# Reading an acidic strand and a helical face: an antibody against a DUF1486 family protein

What does a binder do with a glutamate that stands on a strand in the middle of its landing site? That residue is the landmark here. It carries a negative charge, yet greasy side chains crowd around it. The target is a DUF1486 family protein, and the sequence shown may be one domain of it.

Target sequence: MTDYAERVHEYYDAVDADRIDDLLDLFADDVVYDRPGQPPIEGKAELEAFYREGRPLEDGSHTVHDVLVDGSRAAVRGTFSGVQDGEDVEFGFADVHVFEDGRIAERYTYTDRDTV

The binder is an antibody Fv, a heavy-chain and a light-chain variable domain. Residues are counted sequentially along each chain as shown, not by an antibody numbering scheme.

Starting design: VH: EVKLHQSGAELVNPGASVKISCKAPGYSSNLPIAEWVKQRPGHGLEWIGEISAGFGFTNYNEKFKDKATFTADTSSNTAYMQLSSLTSDDSAVYYCAKMQLDYWGQGTTVTVSS VL: DIELTQSPSSMYASLGERVTITCKASQDIYHKVNWFQQKPGKSPKTLIYHTDKLMDGVPSRFSGSGSGQDYSLIISSLEFEDMGIYYCLQAVITPFTFGGGTKLELK

In silico complex, binder last:
């Protein structure tokens, strides 16, 4: 039995803890990750490079306010607090996680900002 | 170093309403979120809820949804919490905060006269 | 709602002593635990977020640990300025909830 709400919390736990190997294990090999102001990341190799080297946000903390699950989709509403370019930032976000075989196959991020 | 500034203490009658302001001086409009916390002596801290002016949402602790109303004025970087139908249980210190950034207001004491 | 049980509710400790404060949740909270310090007459101060990450300016004698339902705040060597009340908070799902607090007093 797959509890997609649990998977969502595991994702934010891993990314906030900088546990990159645990984080990557939550994704499908052929994942598509689409985020504001950037071209989509395609496949786990690009995703790994993003999380290890390319992510612009530091010292991050995601605060989850809602998790809504319908079938294989989980929608999250929350806030992010962290550091970008040496300055404190916070913003509201919505993430949609689309699961296949218990792993995140598609991920869409929306924010109250132009880019992340 | 920069802190949230709250409106002053209130002494009010039972059944009245009070509106507490929380101003975020002098920093980026990209920090539009305010959380509200209640503290009574002997009762610790309680999370009342939050407002995000960016997405225009509010999220209330169910316990307070008929007591508290959040609004914000993004042009002045000010968040507000209105408490309605006050009783002695509402006598407390109320904080606004951005807890993840360690920004806290100085607290607003509300005293409901008996 | 997720209930947090903090222990002890109060304690006395000597300067230089190692202090441990625990926070037990009613369900898994996925390391989403924050710790706050409040001194008399002052606003709370955020010390630690996400179980073990120190806010800037927090002395390194503070640390956090835990997983699942069981979390701890540790002060490796107590200093005079560490007296006050400590609270844990779960930030995994709304409503966010605080522990009952731990009053730390100098012996």
């Amino acid at each position: 039995m797959t509890d997609y709400a649990e998977r969502v919390h595991e994702y934010y736990d891993a990314v906030d803890a900088d546990r990159i190997d645990d984080l990557l294990d939550l994704f499908a090999d052929d994942v598509v990750y689409d985020r504001p102001g950037q071209p989509p990341i395609e496949g786990k190799a690009e995703l790994e490079a993003f999380y290890r080297e390319g992510r612009p946000l530091e010292d991050g903390s995601h605060t989850v306010h809602d998790v809504l699950v319908d079938g294989s989709r989980a929608a999250v509403r929350g806030t992010f607090s962290g550091v970008q370019d040496g300055e404190d930032v916070e913003f509201g976000f919505a993430d949609v996680h689309v699961f296949e075989d218990g792993r995140i196959a598609e991920r869409y991020t929306y924010t109250d900002r132009d880019t992340v | 170093e920069v802190k949230l500034h709250q409106s002053g203490a209130e002494l009010v009658n039972p059944g009245a309403s009070v509106k507490i302001s929380c101003k975020a001086p002098g920093y980026s409009s990209n920090l539009p979120i305010a959380e509200w916390v209640k503290q009574r002596p002997g009762h610790g801290l309680e999370w009342i809820g939050e407002i995000s002016a960016g997405f225009g949402f509010t999220n209330y602790n169910e316990k307070f949804k008929d007591k508290a109303t959040f609004t914000a004025d993004t042009s002045s970087n000010t968040a507000y919490m209105q408490l309605s139908s006050l009783t002695s249980d509402d006598s407390a210190v109320y904080y606004c905060a951005k807890m993840q950034l360690d920004y806290w207001g100085q607290g607003t004491t509300v005293t409901v006269s008996s | 709602d997720i209930e947090l049980t903090q222990s002890p509710s109060s304690m006395y400790a000597s300067l230089g002593e190692r202090v441990t404060i625990t926070c037990k949740a009613s369900q898994d909270i996925y390391h989403k635990v924050n710790w706050f310090q409040q001194k008399p007459g002052k606003s709370p101060k955020t010390l630690i977020y996400h179980t073990d990450k120190l806010m800037d300016g927090v002395p390194s004698r503070f640390s956090g640990s835990g997983s699942g339902q069981d979390y701890s705040l540790i002060i490796s060597s107590l200093e005079f300025e560490d007296m006050g009340i400590y609270y844990c908070l779960q930030a995994v799902i709304t409503p966010f909830t605080f522990g009952g607090g731990t009053k730390l007093e100098l012996k």

The landmark is target Glu90. In the starting model, heavy-chain Lys98 forms a salt bridge with it, while heavy-chain Leu31, Ile33 and Leu101 pack against it. The light chain covers the target's helices, around His9, Asp13 and Asp16, and reaches the strand residues Thr63 and His65.

Every structure and every change in binding described here is computed; nothing was measured in a laboratory. Each trial alters the working design, which is the best one so far by prediction.

## The helical face and the tip of the heavy chain

Trial 1. What is the expected binding outcome of heavy-chain leucine 101 to serine (CDR-H3) with light-chain tyrosine 30 to phenylalanine (CDR-L1)?

Result: likely impaired relative to the working design, which stays as it was. Leu101 packs on target Asp88 and Glu90, and Tyr30 on Glu6, His9 and Asp13. Neither new side chain is placed reliably, so the new contacts are unknown. One possible reason is that serine, small and polar, covers less surface than leucine.

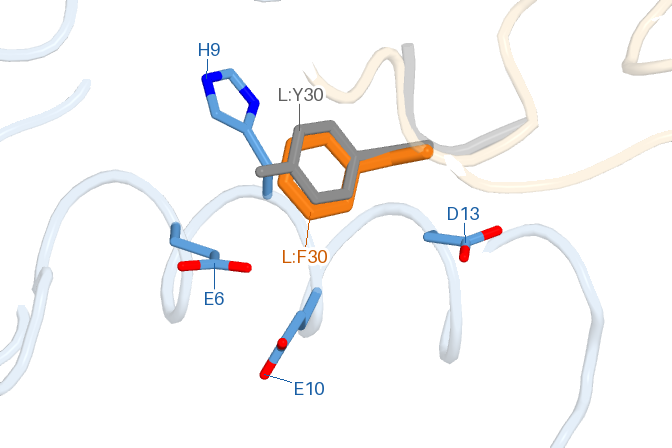
Light-chain tyrosine 30 to phenylalanine near target Glu6, His9, Glu10 and Asp13, with the old side chain gray, the new one orange and the target's residues blue. Only one of the repeated predictions is pictured each time, with dashes for its possible hydrogen bonds; a bond that most other predictions lack is treated as absent in the text.

Trial 2. What do heavy-chain leucine 31 to lysine (CDR-H1), heavy-chain tyrosine 103 to asparagine (CDR-H3) and light-chain tyrosine 30 to asparagine do to binding together?

Result: they are predicted to weaken it greatly, and the working design is kept. Leu31 packs on target Val89 and Glu90, Tyr103 only grazes Asp88, and Tyr30 rests on the helices as before. The model cannot place the replacements with confidence. Giving up two aromatic rings and a greasy side chain at once may be the cause, but the shares cannot be separated.

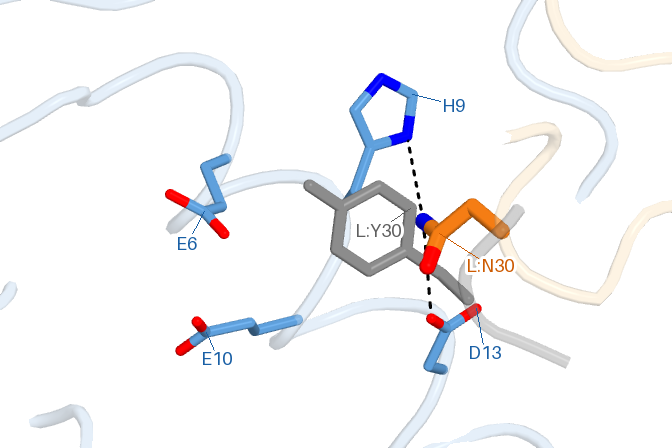
Light-chain tyrosine 30 to asparagine near target Glu6, His9, Glu10 and Asp13.

Trial 3. Should heavy-chain leucine 31 to methionine, heavy-chain phenylalanine 55 to tyrosine (CDR-H2) and light-chain tyrosine 30 to histidine go into the affinity-maturation round?

Result: no; the set is predicted to undermine binding, and the working design stands. Phe55 packs on target Gly92, Phe93, Thr111 and Asp112; Leu31 and Tyr30 have the contacts already described. The new side chains again lack a trustworthy placement. All three replacements are fairly mild, and the contacts do not show which one costs the most.

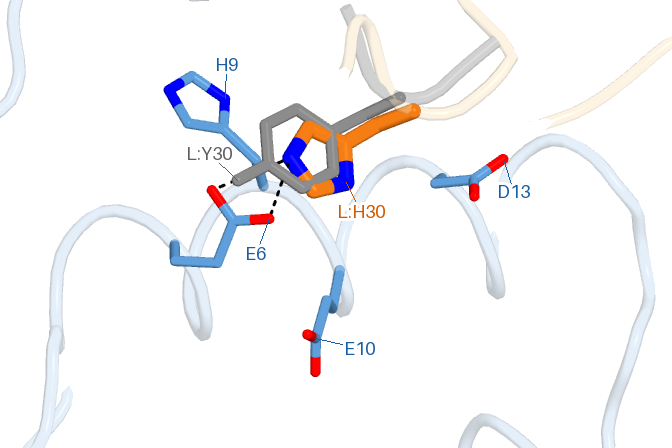
Light-chain tyrosine 30 to histidine near target Glu6, His9, Glu10 and Asp13.

## The central strands and the loops above them

Trial 4. Claim: the variant with heavy-chain asparagine 30 to threonine (CDR-H1) and light-chain alanine 91 to threonine (CDR-L3) is a better binder than the working design. Agree or disagree?

Result: agree, by prediction; both replacements are carried forward. Asn30 only brushes target Glu90, and Thr30 has no steady contact. Ala91 has none either, whereas Thr91 makes a hydrogen bond to Thr63 through its own backbone. Elsewhere, heavy-chain Asn59 now packs on His65 and Gln100 hydrogen-bonds to Thr63, while Phe55 loses Gly92 and Leu101 loses Glu90. The added polar contacts may outweigh the lost packing, but the pair was not split.

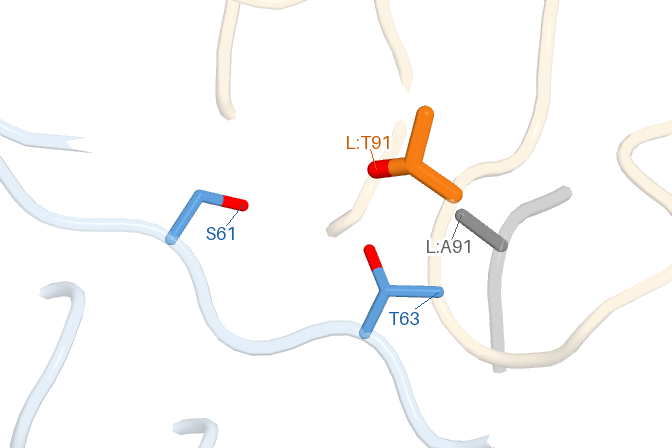
Light-chain alanine 91 to threonine near target Ser61 and Thr63.

Trial 5. What is the expected binding outcome of heavy-chain serine 52 to asparagine (CDR-H2), made alone?

Result: likely improved relative to the working design, so Asn52 is carried forward. Ser52 merely skims target Asp112; Asn52 hydrogen-bonds to it. Asparagine is longer than serine and still polar, which probably helps it engage this acid. Nearby, heavy-chain Thr30 gains a backbone-to-backbone hydrogen bond with Glu90, and Asn59 gains one to Arg77.

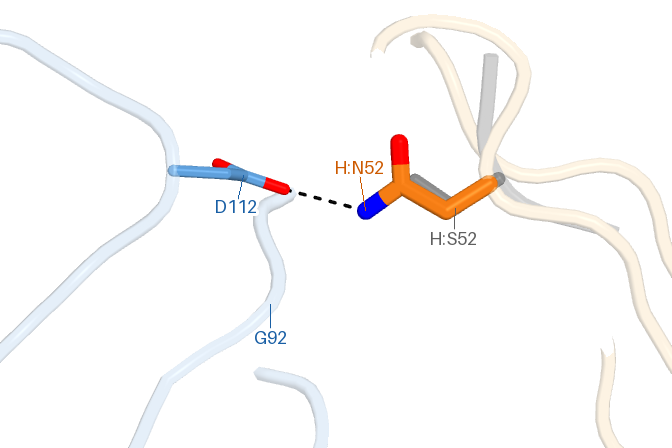
Heavy-chain serine 52 to asparagine near target Gly92 and Asp112.

Trial 6. What do light-chain valine 92 to threonine and light-chain phenylalanine 96 to leucine, both in CDR-L3, do to binding?

Result: nothing notable is predicted; binding holds steady, and the working design is unchanged. Residue 92 pairs with target Val64 backbone to backbone, before and after. Phe96 packs on Thr63, which Leu96 hardly meets. Heavy-chain Glu50 gains a hydrogen bond to Thr79. The steady outcome may reflect that the pairing at 92 does not rely on the side chain.

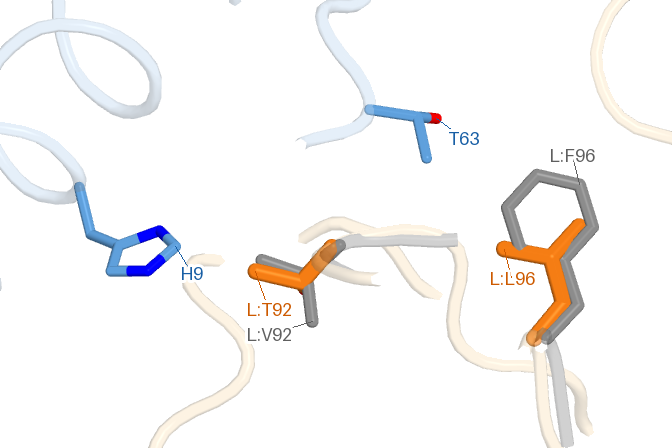
Light-chain valine 92 to threonine and phenylalanine 96 to leucine near target His9 and Thr63.

## Around Glu90

Trial 7. Should heavy-chain leucine 31 to glycine and light-chain isoleucine 93 to valine (CDR-L3) go into the affinity-maturation round?

Result: no; the pair is predicted to undermine binding, and neither is kept. Leu31 packs on target Asp88, Val89 and Glu90, but Gly31 only grazes Glu90. Ile93 packs on Val64, while Val93 makes just light contact with His9, Thr63 and Val64. Both replacements are smaller, so lost packing is the likely reason.

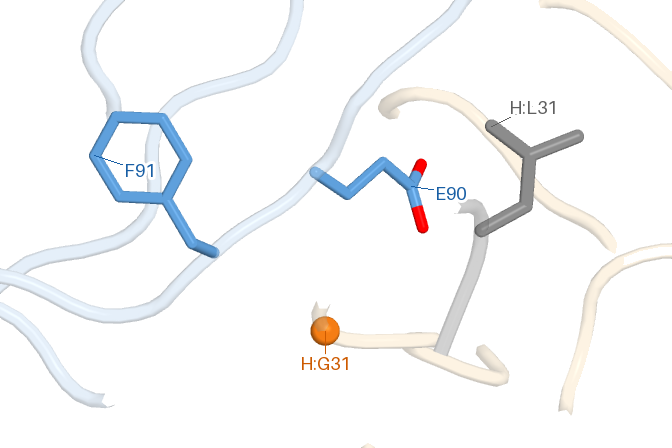
Heavy-chain leucine 31 to glycine near target Glu90 and Phe91, with the old binder laid onto the new pose.

Trial 8. Claim: the variant with heavy-chain methionine 99 to asparagine (CDR-H3) and light-chain threonine 94 to valine (CDR-L3) is a better binder than the working design. Agree or disagree?

Result: disagree; it is predicted to bind worse, and the working design stays. Met99 packs on target Ser81, Asp88 and Glu90. Asn99 hydrogen-bonds to Asp88 but packs only on Glu90. Its backbone bond to Glu90 survives. Thr94 hydrogen-bonds to His65, and valine, with no polar group in its side chain, loses that bond. Leu31 also leaves Asp88 and Val89. The lost packing and the lost bond are both plausible causes.

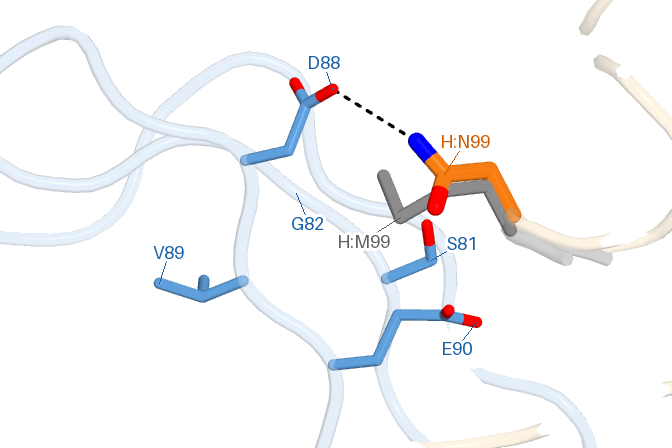
Heavy-chain methionine 99 to asparagine near target Ser81, Gly82, Asp88, Val89 and Glu90.

Trial 9. What is the expected binding outcome of heavy-chain isoleucine 33 to leucine (CDR-H1), made alone?

Result: likely much impaired relative to the working design, which keeps Ile33. Isoleucine packs on target Thr79, Glu90 and Phe91; leucine packs only on Glu90. Neighboring contacts go too: Thr30 loses its backbone pairing with Glu90, and Leu31 loses Asp88 and Val89. The two side chains are equally greasy but branch differently, so shape is the likely issue.

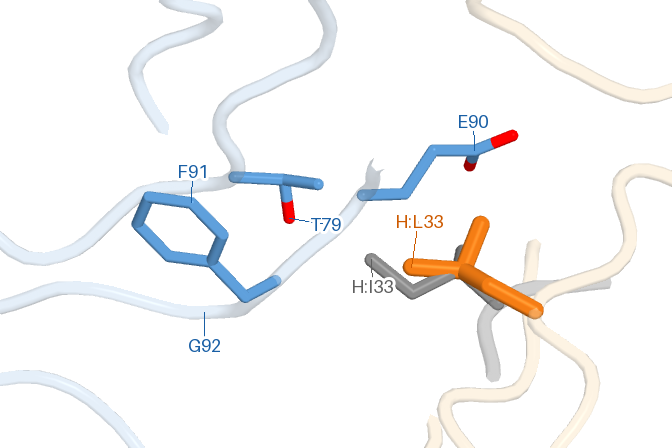
Heavy-chain isoleucine 33 to leucine near target Thr79, Glu90, Phe91 and Gly92.

## Where the light chain meets Ser61, and the base of CDR-H1

Trial 10. What does light-chain histidine 50 to arginine (CDR-L2), made alone, do to binding?

Result: it is predicted to weaken binding greatly, and His50 stays. The histidine hydrogen-bonds to target Ser61 and packs on it. The arginine has no dependable placement, so its contacts cannot be read. Perhaps the spot needs histidine's particular size and polarity.

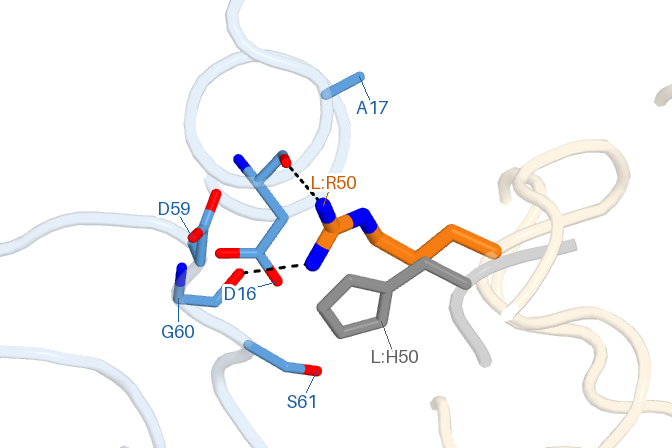
Light-chain histidine 50 to arginine near target Asp16, Ala17, Asp59, Gly60 and Ser61.

Trial 11. Should heavy-chain tyrosine 27 to asparagine and heavy-chain threonine 30 to valine, both in CDR-H1, go into the affinity-maturation round?

Result: no; together they are predicted to undermine binding severely, and the working design is retained. Residue 27 does not steadily touch the target in either version. Thr30 packs on target Val89 and pairs with Glu90 backbone to backbone; Val30 only skims that strand. Heavy-chain Asn59 also loses its hydrogen bond to His65. The lost pairing with Glu90 is a plausible cause, though residue 27 may contribute from within the loop.

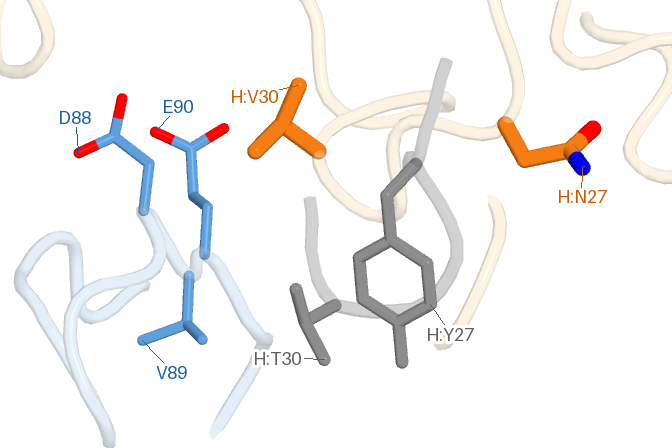
Heavy-chain threonine 30 to valine and tyrosine 27 to asparagine near target Asp88, Val89 and Glu90, with the old binder laid onto the new pose.

Trial 12. Claim: the variant with heavy-chain tyrosine 103 to tryptophan (CDR-H3) and light-chain histidine 50 to valine is a better binder than the working design. Agree or disagree?

Result: disagree; it is predicted to bind far worse, and nothing changes in the working design. Tyr103 barely reaches target Asp88, whereas His50 hydrogen-bonds to Ser61. Neither replacement is placed with confidence. Valine's side chain cannot form hydrogen bonds, which may be part of the cost, but the effect of tryptophan is not separated from it.

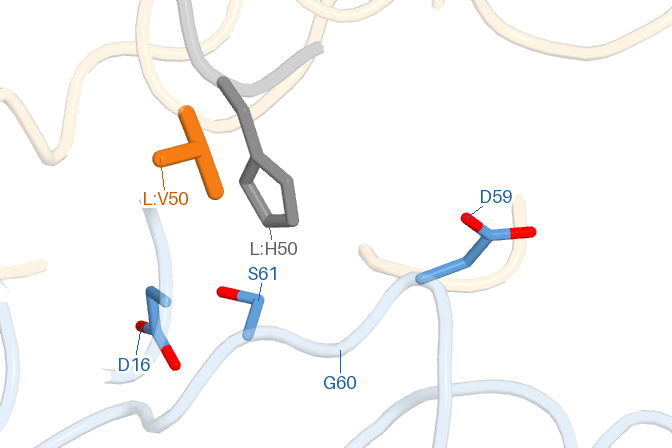
Light-chain histidine 50 to valine near target Asp16, Asp59, Gly60 and Ser61.

## The charged edge: Arg77, Asp112 and Arg113

Trial 13. What is the expected binding outcome of heavy-chain glycine 54 to arginine and phenylalanine 57 to glutamate, both in CDR-H2, with light-chain phenylalanine 96 to leucine?

Result: likely improved relative to the working design; all three are carried forward. Gly54 and Phe57 have no steady target contact. Arg54 hydrogen-bonds to the backbone of target Asp112 and packs on Asp112 and Arg113, and Glu57 forms a salt bridge with Arg77. Leu96 touches Thr63 only lightly. Met99 loses its contacts with Ser81, Asp88 and Glu90, while Leu101 takes up Ser81 and Asp88. Opposite charges meeting at this edge are a likely reason, though no replacement was isolated.

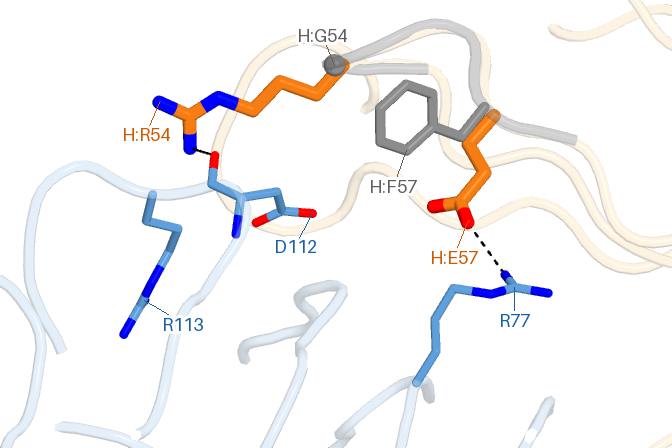
Heavy-chain glycine 54 to arginine and phenylalanine 57 to glutamate near target Arg77, Asp112 and Arg113.

Trial 14. What do heavy-chain phenylalanine 55 to aspartate (CDR-H2) and heavy-chain aspartate 102 to arginine (CDR-H3) do to binding?

Result: they are predicted to strengthen it, and both are carried forward. Phe55 packs on target Asp112; Asp55 places a like charge near it. Asp102 has no steady contact, and Arg102 just brushes Asp59 and Ser81. Thr30 gains a hydrogen bond to the backbone of Asp88, yet Lys98 loses its salt bridge with Glu90. These contacts do not clearly explain the gain.

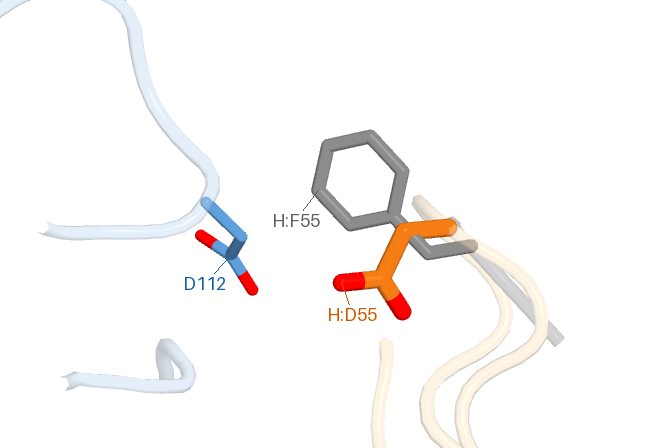
Heavy-chain phenylalanine 55 to aspartate near target Asp112.

Trial 15. Should heavy-chain leucine 31 to arginine and heavy-chain arginine 54 to aspartate go into the affinity-maturation round?

Result: no; the pair is predicted to undermine binding, and the working design keeps Leu31 and Arg54. Arg31 gains a salt bridge with target Asp88 but gives up Val89 and Glu90. Asp54 loses the packing on Asp112 and Arg113 and sits near Asp112 with the same charge. That repulsion may contribute.

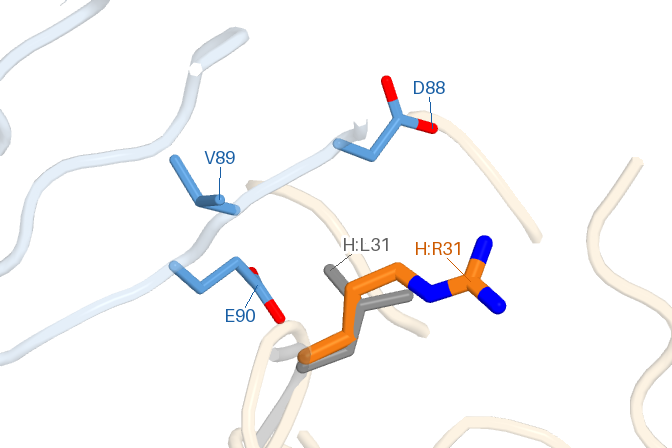
Heavy-chain leucine 31 to arginine near target Asp88, Val89 and Glu90.

## The light chain along Val64 and His65

Trial 16. Claim: the variant with light-chain tyrosine 49 to phenylalanine (framework) and light-chain threonine 94 to serine is a better binder than the working design. Agree or disagree?

Result: disagree; it is predicted to be about equal, and neither replacement is adopted. Tyr49 hydrogen-bonds to target Asp59 and packs on it, while Phe49 has no steady contact. Ser94 keeps everything Thr94 had: the backbone pairing with Val64, and the hydrogen bond and packing with His65. Serine shares threonine's hydroxyl, which probably explains why those contacts persist.

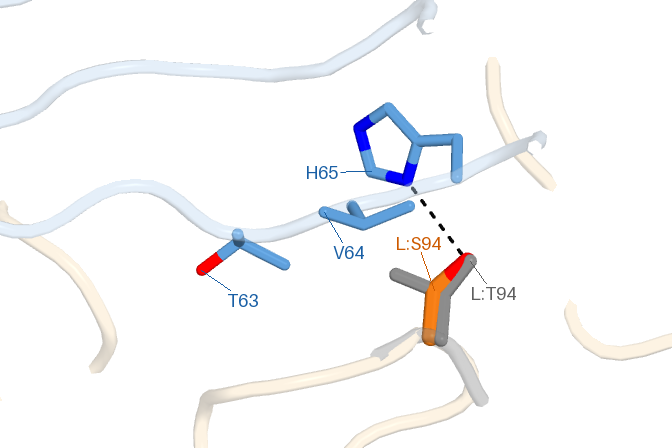
Light-chain threonine 94 to serine near target Thr63, Val64 and His65.

Trial 17. What is the expected binding outcome of light-chain isoleucine 29 to valine (CDR-L1), made alone?

Result: likely comparable to the working design, which is left as it was. Neither side chain has a steady target contact. A small trim between two greasy residues away from the target would be expected to matter little.

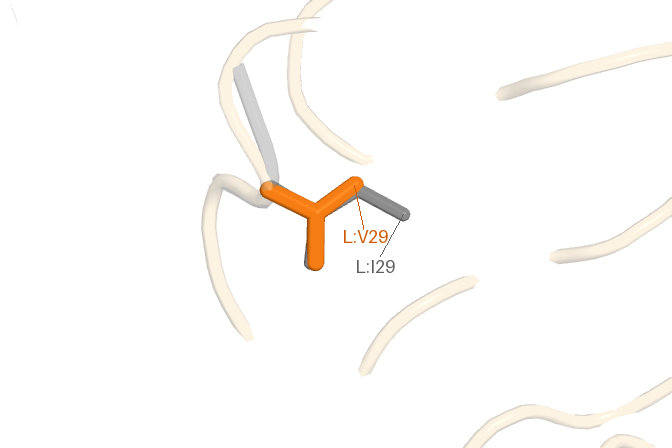
Light-chain isoleucine 29 to valine, with no target residue close enough to be drawn.

Trial 18. What do heavy-chain proline 32 to tyrosine (CDR-H1) and light-chain isoleucine 93 to glutamate do to binding?

Result: they are predicted to weaken it greatly, and the working design stands. Pro32 packs on target Glu90; Tyr32 packs on Val89 as well. Glu93 still packs on Val64. However, Thr30 loses its contacts with Asp88, Val89 and Glu90. The much bulkier tyrosine may disturb its neighbor, but the pair was not separated.

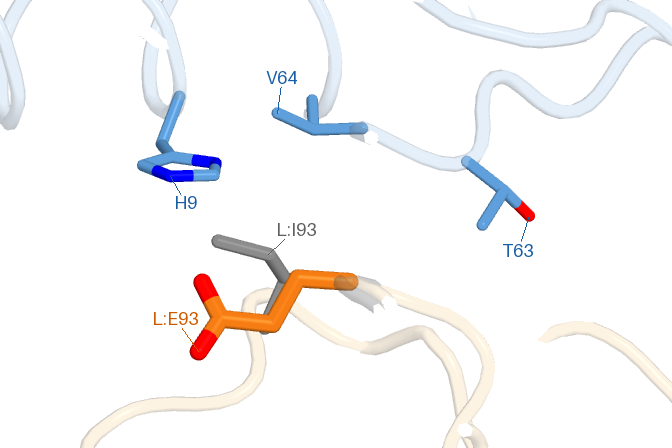
Light-chain isoleucine 93 to glutamate near target His9, Thr63 and Val64.

## What this target wants from a binder

The overall best is the working design set in trial 14, predicted to bind far better than the start. Its modelled interface is confident.

Final design: VH: EVKLHQSGAELVNPGASVKISCKAPGYSSTLPIAEWVKQRPGHGLEWIGEINARDGETNYNEKFKDKATFTADTSSNTAYMQLSSLTSDDSAVYYCAKMQLRYWGQGTTVTVSS VL: DIELTQSPSSMYASLGERVTITCKASQDIYHKVNWFQQKPGKSPKTLIYHTDKLMDGVPSRFSGSGSGQDYSLIISSLEFEDMGIYYCLQTVITPLTFGGGTKLELK

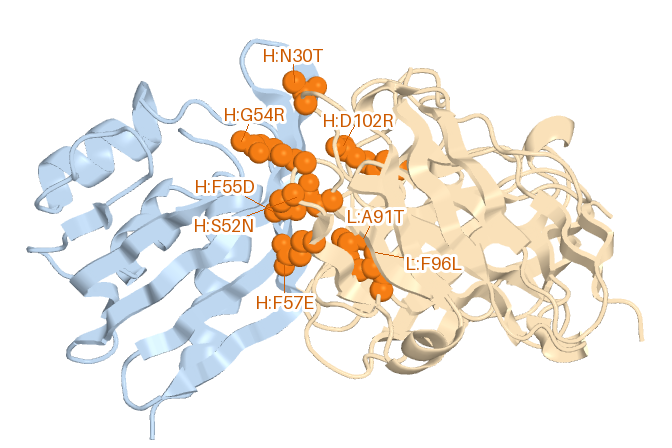
The whole final complex, with the target pale blue, the binder pale orange and the side chains that differ from the start shown as orange spheres.

Around Glu90, the predictions favor a snug, mostly greasy CDR-H1. Ile33 has the clearest support, since leucine alone was costly. Leu31 looks worth keeping: lysine, methionine, glycine and arginine all appeared in weakened designs, though always in company. Threonine suits position 30, where it came in with a gain and valine with a loss, again never alone.

At the charged edge, the predictions favor polar or charged side chains matched to their partners. Asn52 facing Asp112 is the one gain seen in isolation. Arg54 by Asp112 and Glu57 by Arg77 make chemical sense, but they arrived together. Asp55 came with a gain despite sitting near Asp112, so it is a result to retest rather than a rule.

On the light chain, His50 looks hard to replace: arginine alone was costly, and valine was too in a pair. Tyr30 is best kept provisionally, as three substitutes all sat in weakened sets. Position 94 seems to want a small hydroxyl side chain for His65, while positions 29, 49 and 92 appear more tolerant. What to avoid, by these predictions, is trimming or reshaping the greasy contacts around Glu90, or placing an acid at heavy-chain position 54 beside Asp112.